Interface mutations in a nanobody designed against a Photobacterium DUF4426 protein

The starting design is a nanobody that lays its CDR3 across strands and neighbouring helices of a DUF4426 domain-containing protein from an unclassified Photobacterium. All structures and binding outcomes described here are computed predictions, not laboratory measurements.

Target sequence: MKQLLVALIVLCSMSFPVSAEQLKNIGELEVHYSTFPSTFLTPDVAKTYRIQRSRYSALINVTVLDTSAEGKPAVAALVKGTARNLIGNQKDLNFREIREGDAIYYIAELTHANEERFRFNIDVSRQSTNGNIQFEQTYFSE

Starting nanobody: DVQLQESGGGLVQAGGSLRLSCAASGSKTPLFGMGWWRQAPGKEREFVARIDNDGDTELADSVKGRFTISIDSAENTLALQMNRLKPEDTAVYYCFARTFRQYWGQGTQVTVSS

Folding the sequences together gives this model.
Amino acid sequence: MKQLLVALIVLCSMSFPVSAEQLKNIGELEVHYSTFPSTFLTPDVAKTYRIQRSRYSALINVTVLDTSAEGKPAVAALVKGTARNLIGNQKDLNFREIREGDAIYYIAELTHANEERFRFNIDVSRQSTNGNIQFEQTYFSE
Amino acid sequence: DVQLQESGGGLVQAGGSLRLSCAASGSKTPLFGMGWWRQAPGKEREFVARIDNDGDTELADSVKGRFTISIDSAENTLALQMNRLKPEDTAVYYCFARTFRQYWGQGTQVTVSS
Repeated sequence: MKQLLVALIVLCSMSFPVSAEQLKNIGELEVHYSTFPSTFLTPDVAKTYRIQRSRYSALINVTVLDTSAEGKPAVAALVKGTARNLIGNQKDLNFREIREGDAIYYIAELTHANEERFRFNIDVSRQSTNGNIQFEQTYFSE
Repeated sequence: DVQLQESGGGLVQAGGSLRLSCAASGSKTPLFGMGWWRQAPGKEREFVARIDNDGDTELADSVKGRFTISIDSAENTLALQMNRLKPEDTAVYYCFARTFRQYWGQGTQVTVSS
């Protein structure tokens, strides 16, 4: 069990290091986004936020920073989006706002099959500033 | 935002030791864990070690028995003790911290000569 988990983590991490956090400037907003397996959360954190750790689910994080203020503080925003796989099935992303300390996260859970690729289309808006994020990600459950 | 500062990199002969340190600052956001990744020239960044906020540790197979990861809670610093270094350990070593975001340091060069 432990040896299998260690080997699996090593193999899975080879793909995910390339998915380092991405950034897009949208007006005065600096929008950071990333995706990672739900199993990257510690059991305590997953329990606190009622996120199931599963090899069949991933998380999408969107974080919005205000570059017009000193220190680029996190700010609230409206985050909406979809994930569409290669055969055209679309899932709505339900982003939840999570606040910890001075951080504000927008977290969506996405269930996936092994080797399933999704195209993401995510809208971010705050006050009069609006923008869109698009990216692809292939997920693995083995 | 969390800011990470690495230290302790350098040049060492094969079989030698180095100790890397990483200090986290700049935010009151609780961290889920911290760790180390490394990147050799022309290669993808690879996992080295992590320690979670509950004390659980994980090390890559290639470094088990040689590297030890720890947190000095009094100093709020992450440490990576690297023993019996090999030339293939030569890389830029990046500290990372985990929340729902991933934070990376600027990296510190470790060079192991024959």

Numbering is sequential along each chain rather than by an antibody scheme, and residues belong to the binder unless assigned to the target. In CDR3, Phe100 rests in a hydrophobic patch formed by target Leu41, Tyr49, Ile51, Ile98, Tyr105 and Ile107, while Arg101 pairs with target Glu21 and lies along target His32, Thr63 and Tyr105. Phe32 of CDR1 meets target Leu41 and Val45, and Asp52 of CDR2 meets target Thr42. Each candidate is built on and compared with the template, the best design so far.

Candidate 1, p.Phe32Arg/p.Asp52Asn/p.Phe100Ile, ranks far lower than the start. No reliable pose emerges, but removing aromatic rings from hydrophobic surface around target Leu41 is a plausible cause.

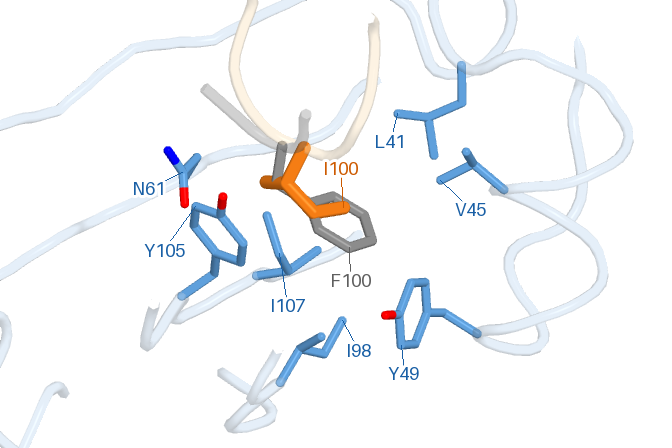
Close-up of p.Phe100Ile near target Tyr49 and Tyr105, with the old side chain gray, the new one orange and target residues blue. In every panel, a dashed line is a polar contact in that particular model; the text goes by what most predictions agree on, which may be fewer bonds.

Candidate 2, p.Leu31Ile/p.Phe100Trp, is expected to enhance affinity and becomes the template. Trp100 keeps the phenylalanine's contacts and adds target Val45, suggesting that the larger indole fills the patch better. Position 31 makes no lasting contact in either form, although its contribution is not isolated. The pose shifts, bringing Phe32 onto target Phe40 and breaking CDR1 hydrogen bonds to target Asp102.

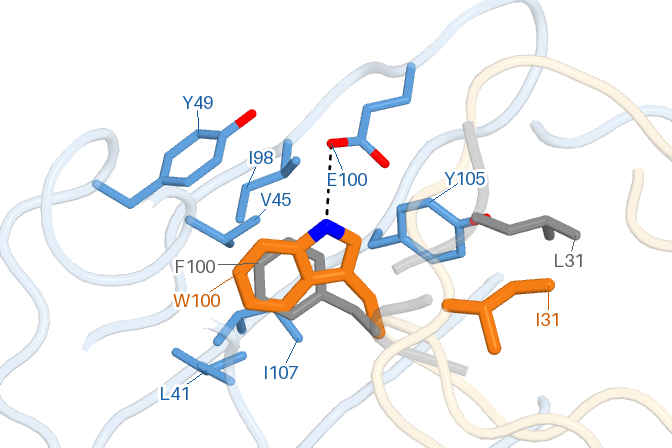
Mutations p.Leu31Ile/p.Phe100Trp with target Val45, Tyr49 and Tyr105.

Candidate 3, p.Phe32Leu/p.Arg50Ile/p.Arg101Asn/p.Gln102Arg, brings a large predicted loss. The binder cannot be placed with confidence. Asn101, short and neutral, cannot reproduce the arginine's salt bridge to target Glu21, and smaller side chains at 32 and 50 may cover target Phe40 less well.

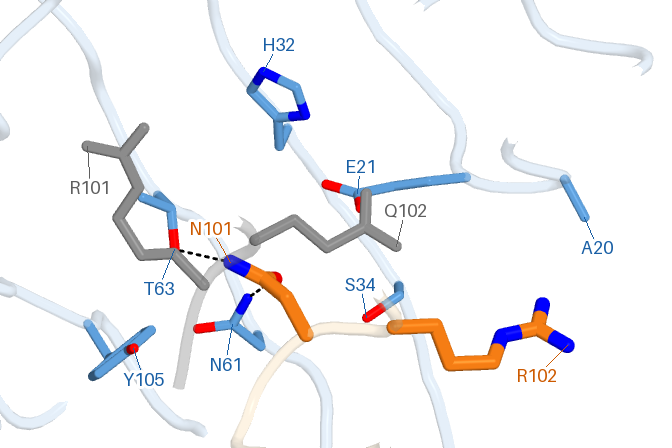
Mutations p.Arg101Asn/p.Gln102Arg with target Glu21, His32 and Tyr105.

For candidate 4, p.Thr29Ser/p.Arg50Asp/p.Asp54Asn/p.Trp100Asp, predicted binding is far weaker. Its pose is unresolved. Aspartates replace side chains that lay on nonpolar surface, Arg50 on target Val18 and Phe40 and Trp100 in the patch, where burying a carboxylate is probably costly.

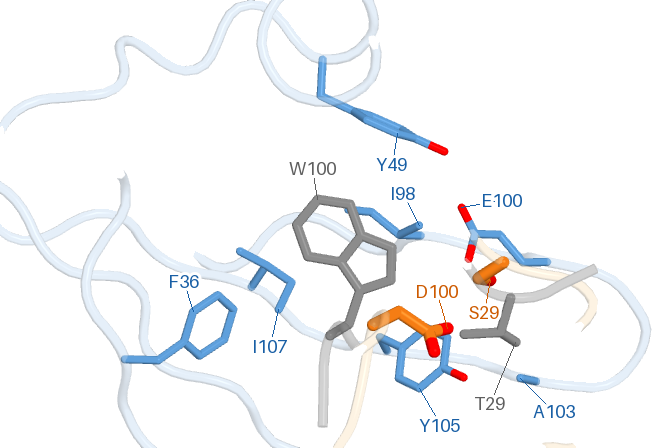
Mutations p.Thr29Ser/p.Trp100Asp, overlaid on the template's pose, with target Tyr49 and Tyr105.

Candidate 5, p.Arg50Tyr/p.Arg98Gln/p.Gln102Arg, ranks higher, and all its mutations carry forward. In a shifted pose, Tyr50 lies against target Phe40 and hydrogen-bonds to its backbone. Gln98 gives up the arginine's bond to target Ser34 but touches target Phe40 as well as Phe36. Arg102 bonds to the backbone of target Thr35, whereas the glutamine engaged target Glu21. Closer enclosure of target Phe40, which Phe96 also reaches, may underlie the joint gain.

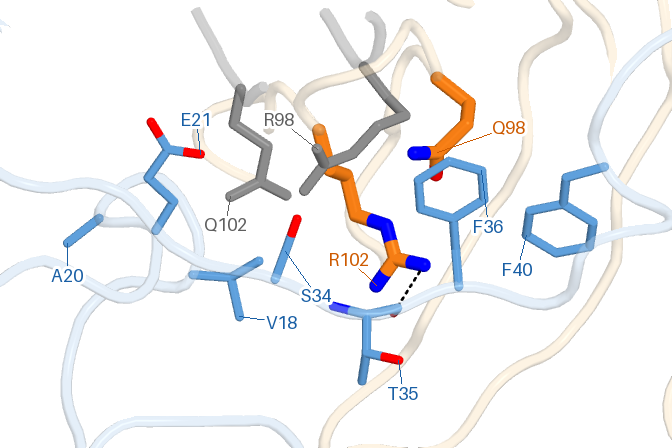
Mutations p.Arg98Gln/p.Gln102Arg with target Thr35, Phe36 and Phe40.

Candidate 6, p.Phe32Pro/p.Tyr50Trp/p.Asp54Thr/p.Arg101Gly, is expected to reduce affinity sharply. No dependable pose is available to explain it. Glycine removes the long side chain that lay across the target's strands, and proline may distort CDR1 besides removing its aromatic ring.

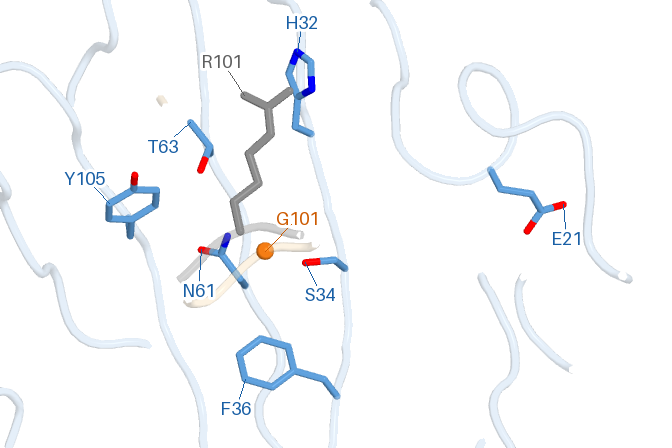
Mutation p.Arg101Gly with target Glu21, His32 and Thr63.

Candidate 7, p.Tyr50Phe/p.Asn53Glu/p.Phe96Leu/p.Arg101Tyr, gives a predicted loss. Tyr101 engages target His32 but loses the arginine's salt bridge and its packing against target Thr63 and Tyr105. Around target Phe40, Phe50 lacks the hydroxyl for the backbone bond and Leu96 falls out of contact. Packing of Glu53 against target Thr42 apparently does not compensate.

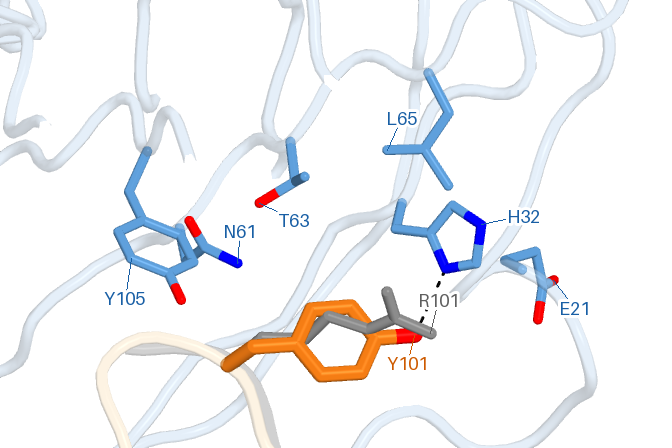
Mutation p.Arg101Tyr with target His32, Thr63 and Tyr105.

Candidate 8, p.Phe32Ile/p.Asp52Ser/p.Glu58Val/p.Phe96Asp, ranks much lower. Position 32 moves from target Leu41 and Val45 to target Phe36 and Phe40. Target Phe40 loses its contacts with positions 96 and 98 and its bond to Tyr50, suggesting a broad disturbance of the packing.

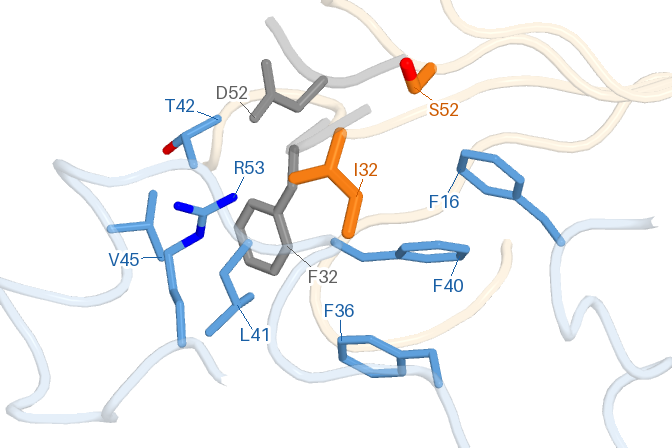
Mutations p.Phe32Ile/p.Asp52Ser with target Phe36, Phe40 and Val45.

Candidate 9, p.Tyr50Arg/p.Asp52Thr/p.Thr57Pro/p.Arg102Val, is expected to hurt binding. Thr52 gains contact with target Phe40, and Val102 with target Glu21. However, the hydrogen bonds from positions 50 and 102 to the target backbone at Phe40 and Thr35 disappear, which may contribute.

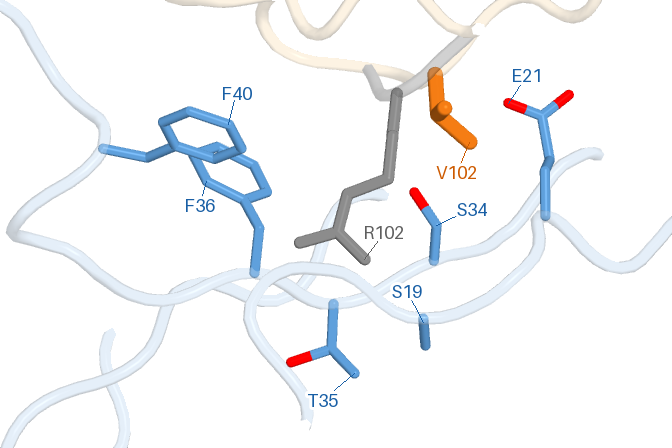
Mutation p.Arg102Val with target Glu21 and Thr35.

With candidate 10, p.Gly33Ala/p.Asp54Glu, predicted binding is essentially unchanged, and the template stays. The new methyl of Ala33 meets target Phe40, and Glu54 forms a salt bridge with target Arg53. These gains may be offset as target Phe40 loses the Tyr50 hydrogen bond and the Phe96 contact.

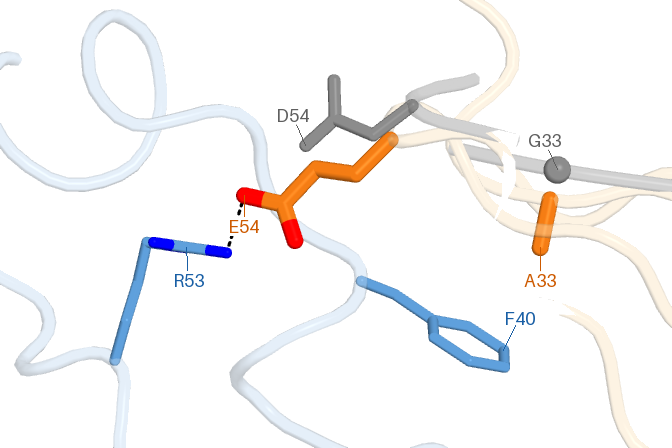
Mutations p.Gly33Ala/p.Asp54Glu with target Phe40 and Arg53, the old binder overlaid on the new pose.

Candidate 11, p.Phe32Gly/p.Asp52Asn, shows a steep predicted loss. Gly32 has no side chain to cover target Leu41 and Val45, and in the altered pose Arg101 leaves target Thr63. Since Asn52 gains contact with target Phe40, the missing ring seems the likelier cause.

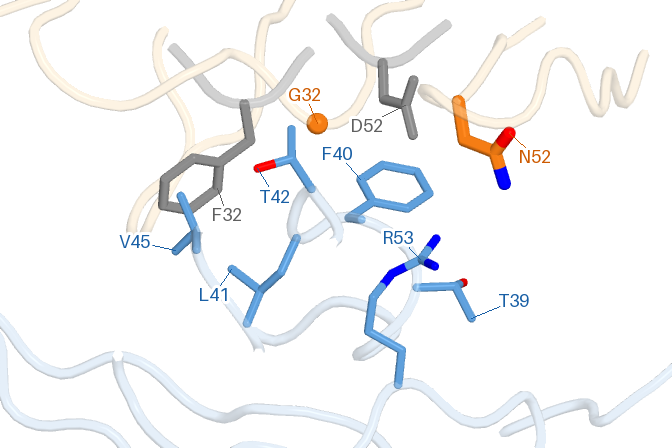
Mutations p.Phe32Gly/p.Asp52Asn with target Phe40, Leu41 and Val45.

For candidate 12, p.Gly33Ala/p.Asp52Thr/p.Asn53Ser/p.Asp54Glu, predicted binding is stronger, making it the template. Ala33 and Glu54 again reach target Phe40 and Arg53, and Glu54 also lies against target Thr42. Comparison with candidate 10 points to the mutations at 52 and 53 in this setting. Neutral Thr52 sits against target Phe40, whereas aspartate only grazed target Thr42 and Arg53. Ser53 stays as peripheral as the asparagine, but the two effects are not separated.

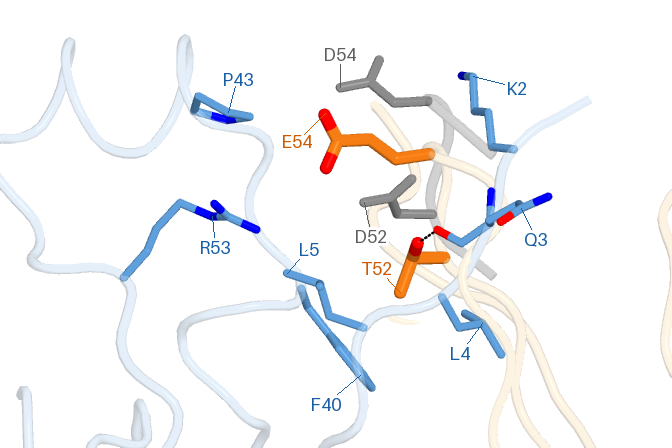
Mutations p.Asp52Thr/p.Asp54Glu with target Phe40, Pro43 and Arg53.

Candidate 13, p.Thr52Ser/p.Glu54Asp/p.Trp100Phe, ranks lower. Every mutated side chain shrinks. Ser52 still meets target Phe40, and Asp54 keeps the salt bridge while leaving target Thr42. Phe100 loses target Leu41 and Val45 and lacks the indole NH suited to hydrogen bonding with target Glu100, a plausible source of the decline.

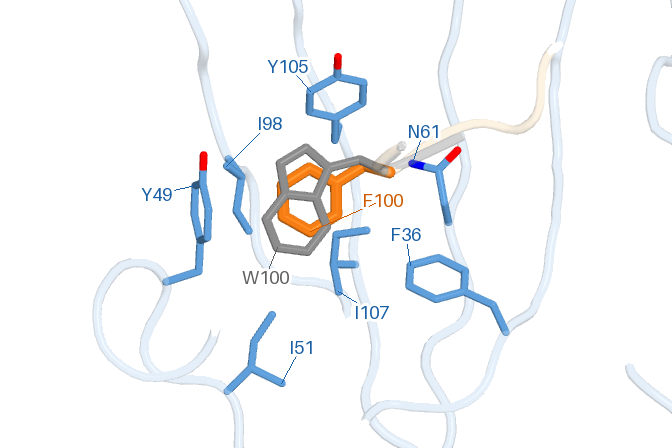
Mutation p.Trp100Phe with target Tyr49, Ile98 and Tyr105.

Candidate 14, p.Thr52Gln/p.Gly55Glu/p.Arg101Thr, is expected to reduce affinity greatly. Thr101 merely brushes the strands where arginine bonded to target His32 and covered target Thr63 and Tyr105. That loss appears to outweigh new bonds from Gln52 to the target backbone at Thr39 and Phe40. Glu55 makes no stable contact.

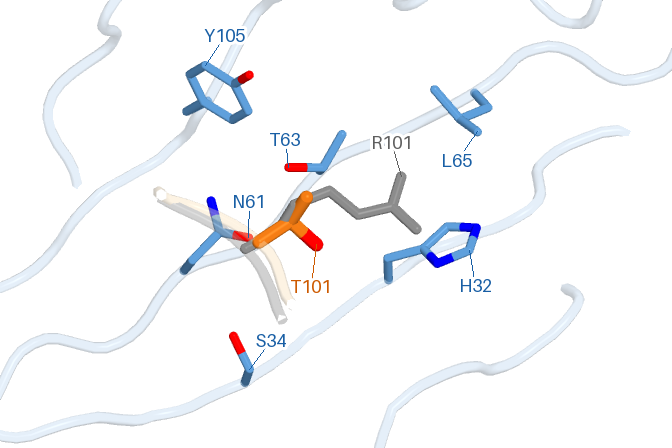
Mutation p.Arg101Thr with target His32, Thr63 and Tyr105.

Candidate 15, p.Ile51Val/p.Thr52Asp/p.Gln98Asn/p.Trp100Phe, has much weaker predicted binding. Asp52 leaves target Phe40, the shorter Asn98 lacks the template's bond to target Ser34, and Phe100 loses target Ile51 and the bond to target Glu100. Position 51 of the binder remains out of contact, so the other losses probably accumulate.

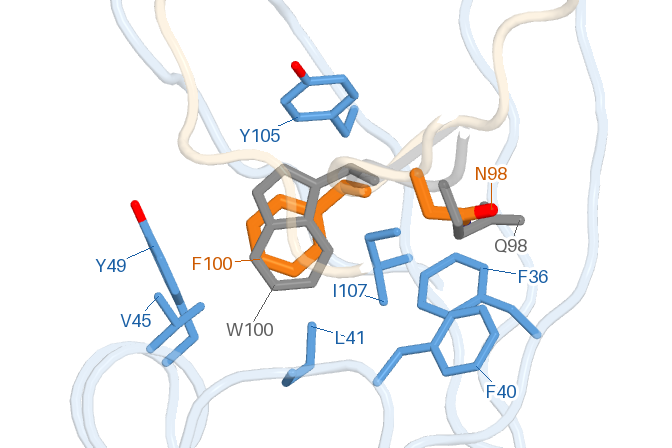
Mutations p.Gln98Asn/p.Trp100Phe with target Phe36, Phe40 and Tyr49.

Candidate 16, p.Phe32Ile/p.Tyr50Ile/p.Ile51Asp/p.Gln98His, ranks far lower. Ile32 no longer reaches target Val45, and His98 loses target Ser34 and Phe40, although Ile50 still touches the latter. Asp51 makes no steady contact, but a charge at this usually buried position may destabilize the nanobody.

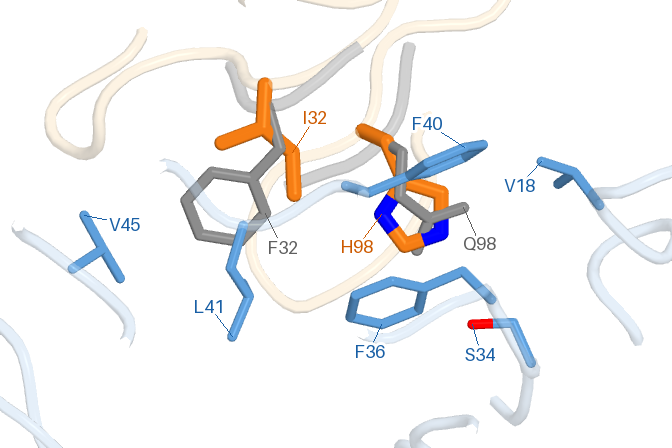
Mutations p.Phe32Ile/p.Gln98His with target Ser34, Phe40 and Val45.

Candidate 17, p.Gly55Trp/p.Trp100Met/p.Arg101Tyr, is expected to hurt binding severely. Met100 gains target Phe36 and Asn61 but abandons target Leu41, Val45, Ile51 and Ile98, suggesting that a flexible chain substitutes poorly for a broad ring. Tyr101 retains only target His32, and Trp55 adds no lasting contact.

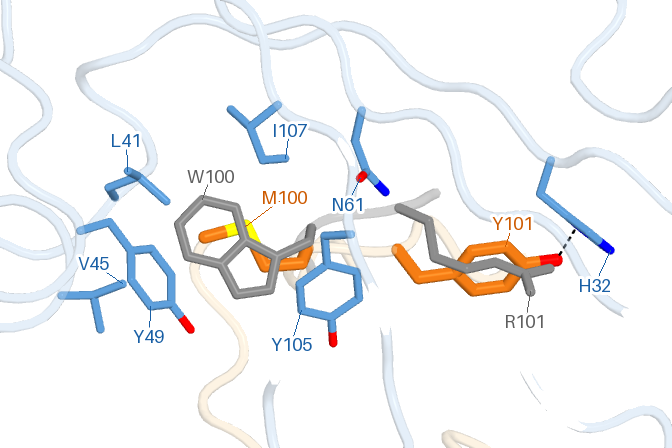
Mutations p.Trp100Met/p.Arg101Tyr with target His32, Tyr49 and Tyr105.

Candidate 12 is the best design overall, ranking far higher than the start with a confidently predicted interface. It carries p.Leu31Ile/p.Gly33Ala/p.Arg50Tyr/p.Asp52Thr/p.Asn53Ser/p.Asp54Glu/p.Arg98Gln/p.Phe100Trp/p.Gln102Arg.

Final nanobody: DVQLQESGGGLVQAGGSLRLSCAASGSKTPIFAMGWWRQAPGKEREFVAYITSEGDTELADSVKGRFTISIDSAENTLALQMNRLKPEDTAVYYCFAQTWRRYWGQGTQVTVSS

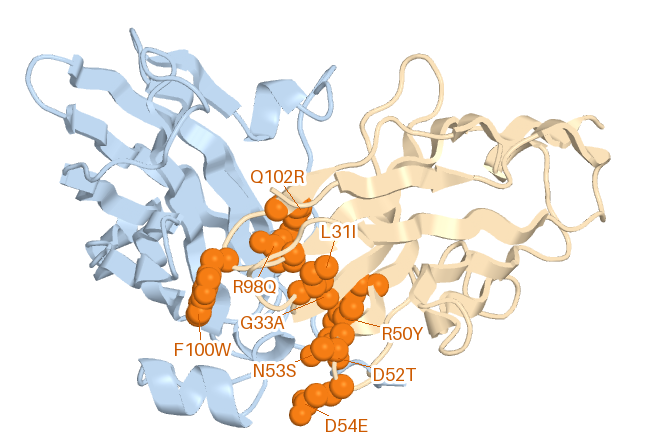
The final complex, with the target pale blue, the binder pale orange and side chains that differ from the start as orange spheres.

Against this target, the predictions favor tryptophan at 100 to fill the hydrophobic patch and bond to target Glu100, arginine at 101 to span target His32, Thr63 and Tyr105, and phenylalanine at 32 to cover target Phe40, Leu41 and Val45. They also favor surrounding target Phe40 with uncharged side chains, here Ala33, Tyr50, Thr52 and Gln98. Polar contacts complete the modelled interface, with Glu54 pairing with target Arg53, Gln98 bonding to target Ser34 and Arg102 to the backbone of target Thr35. The predictions disfavor smaller side chains at 32 or 100, replacement of Arg101, and aspartate facing nonpolar surface. Because every candidate combines mutations, these preferences are inferred from recurring patterns.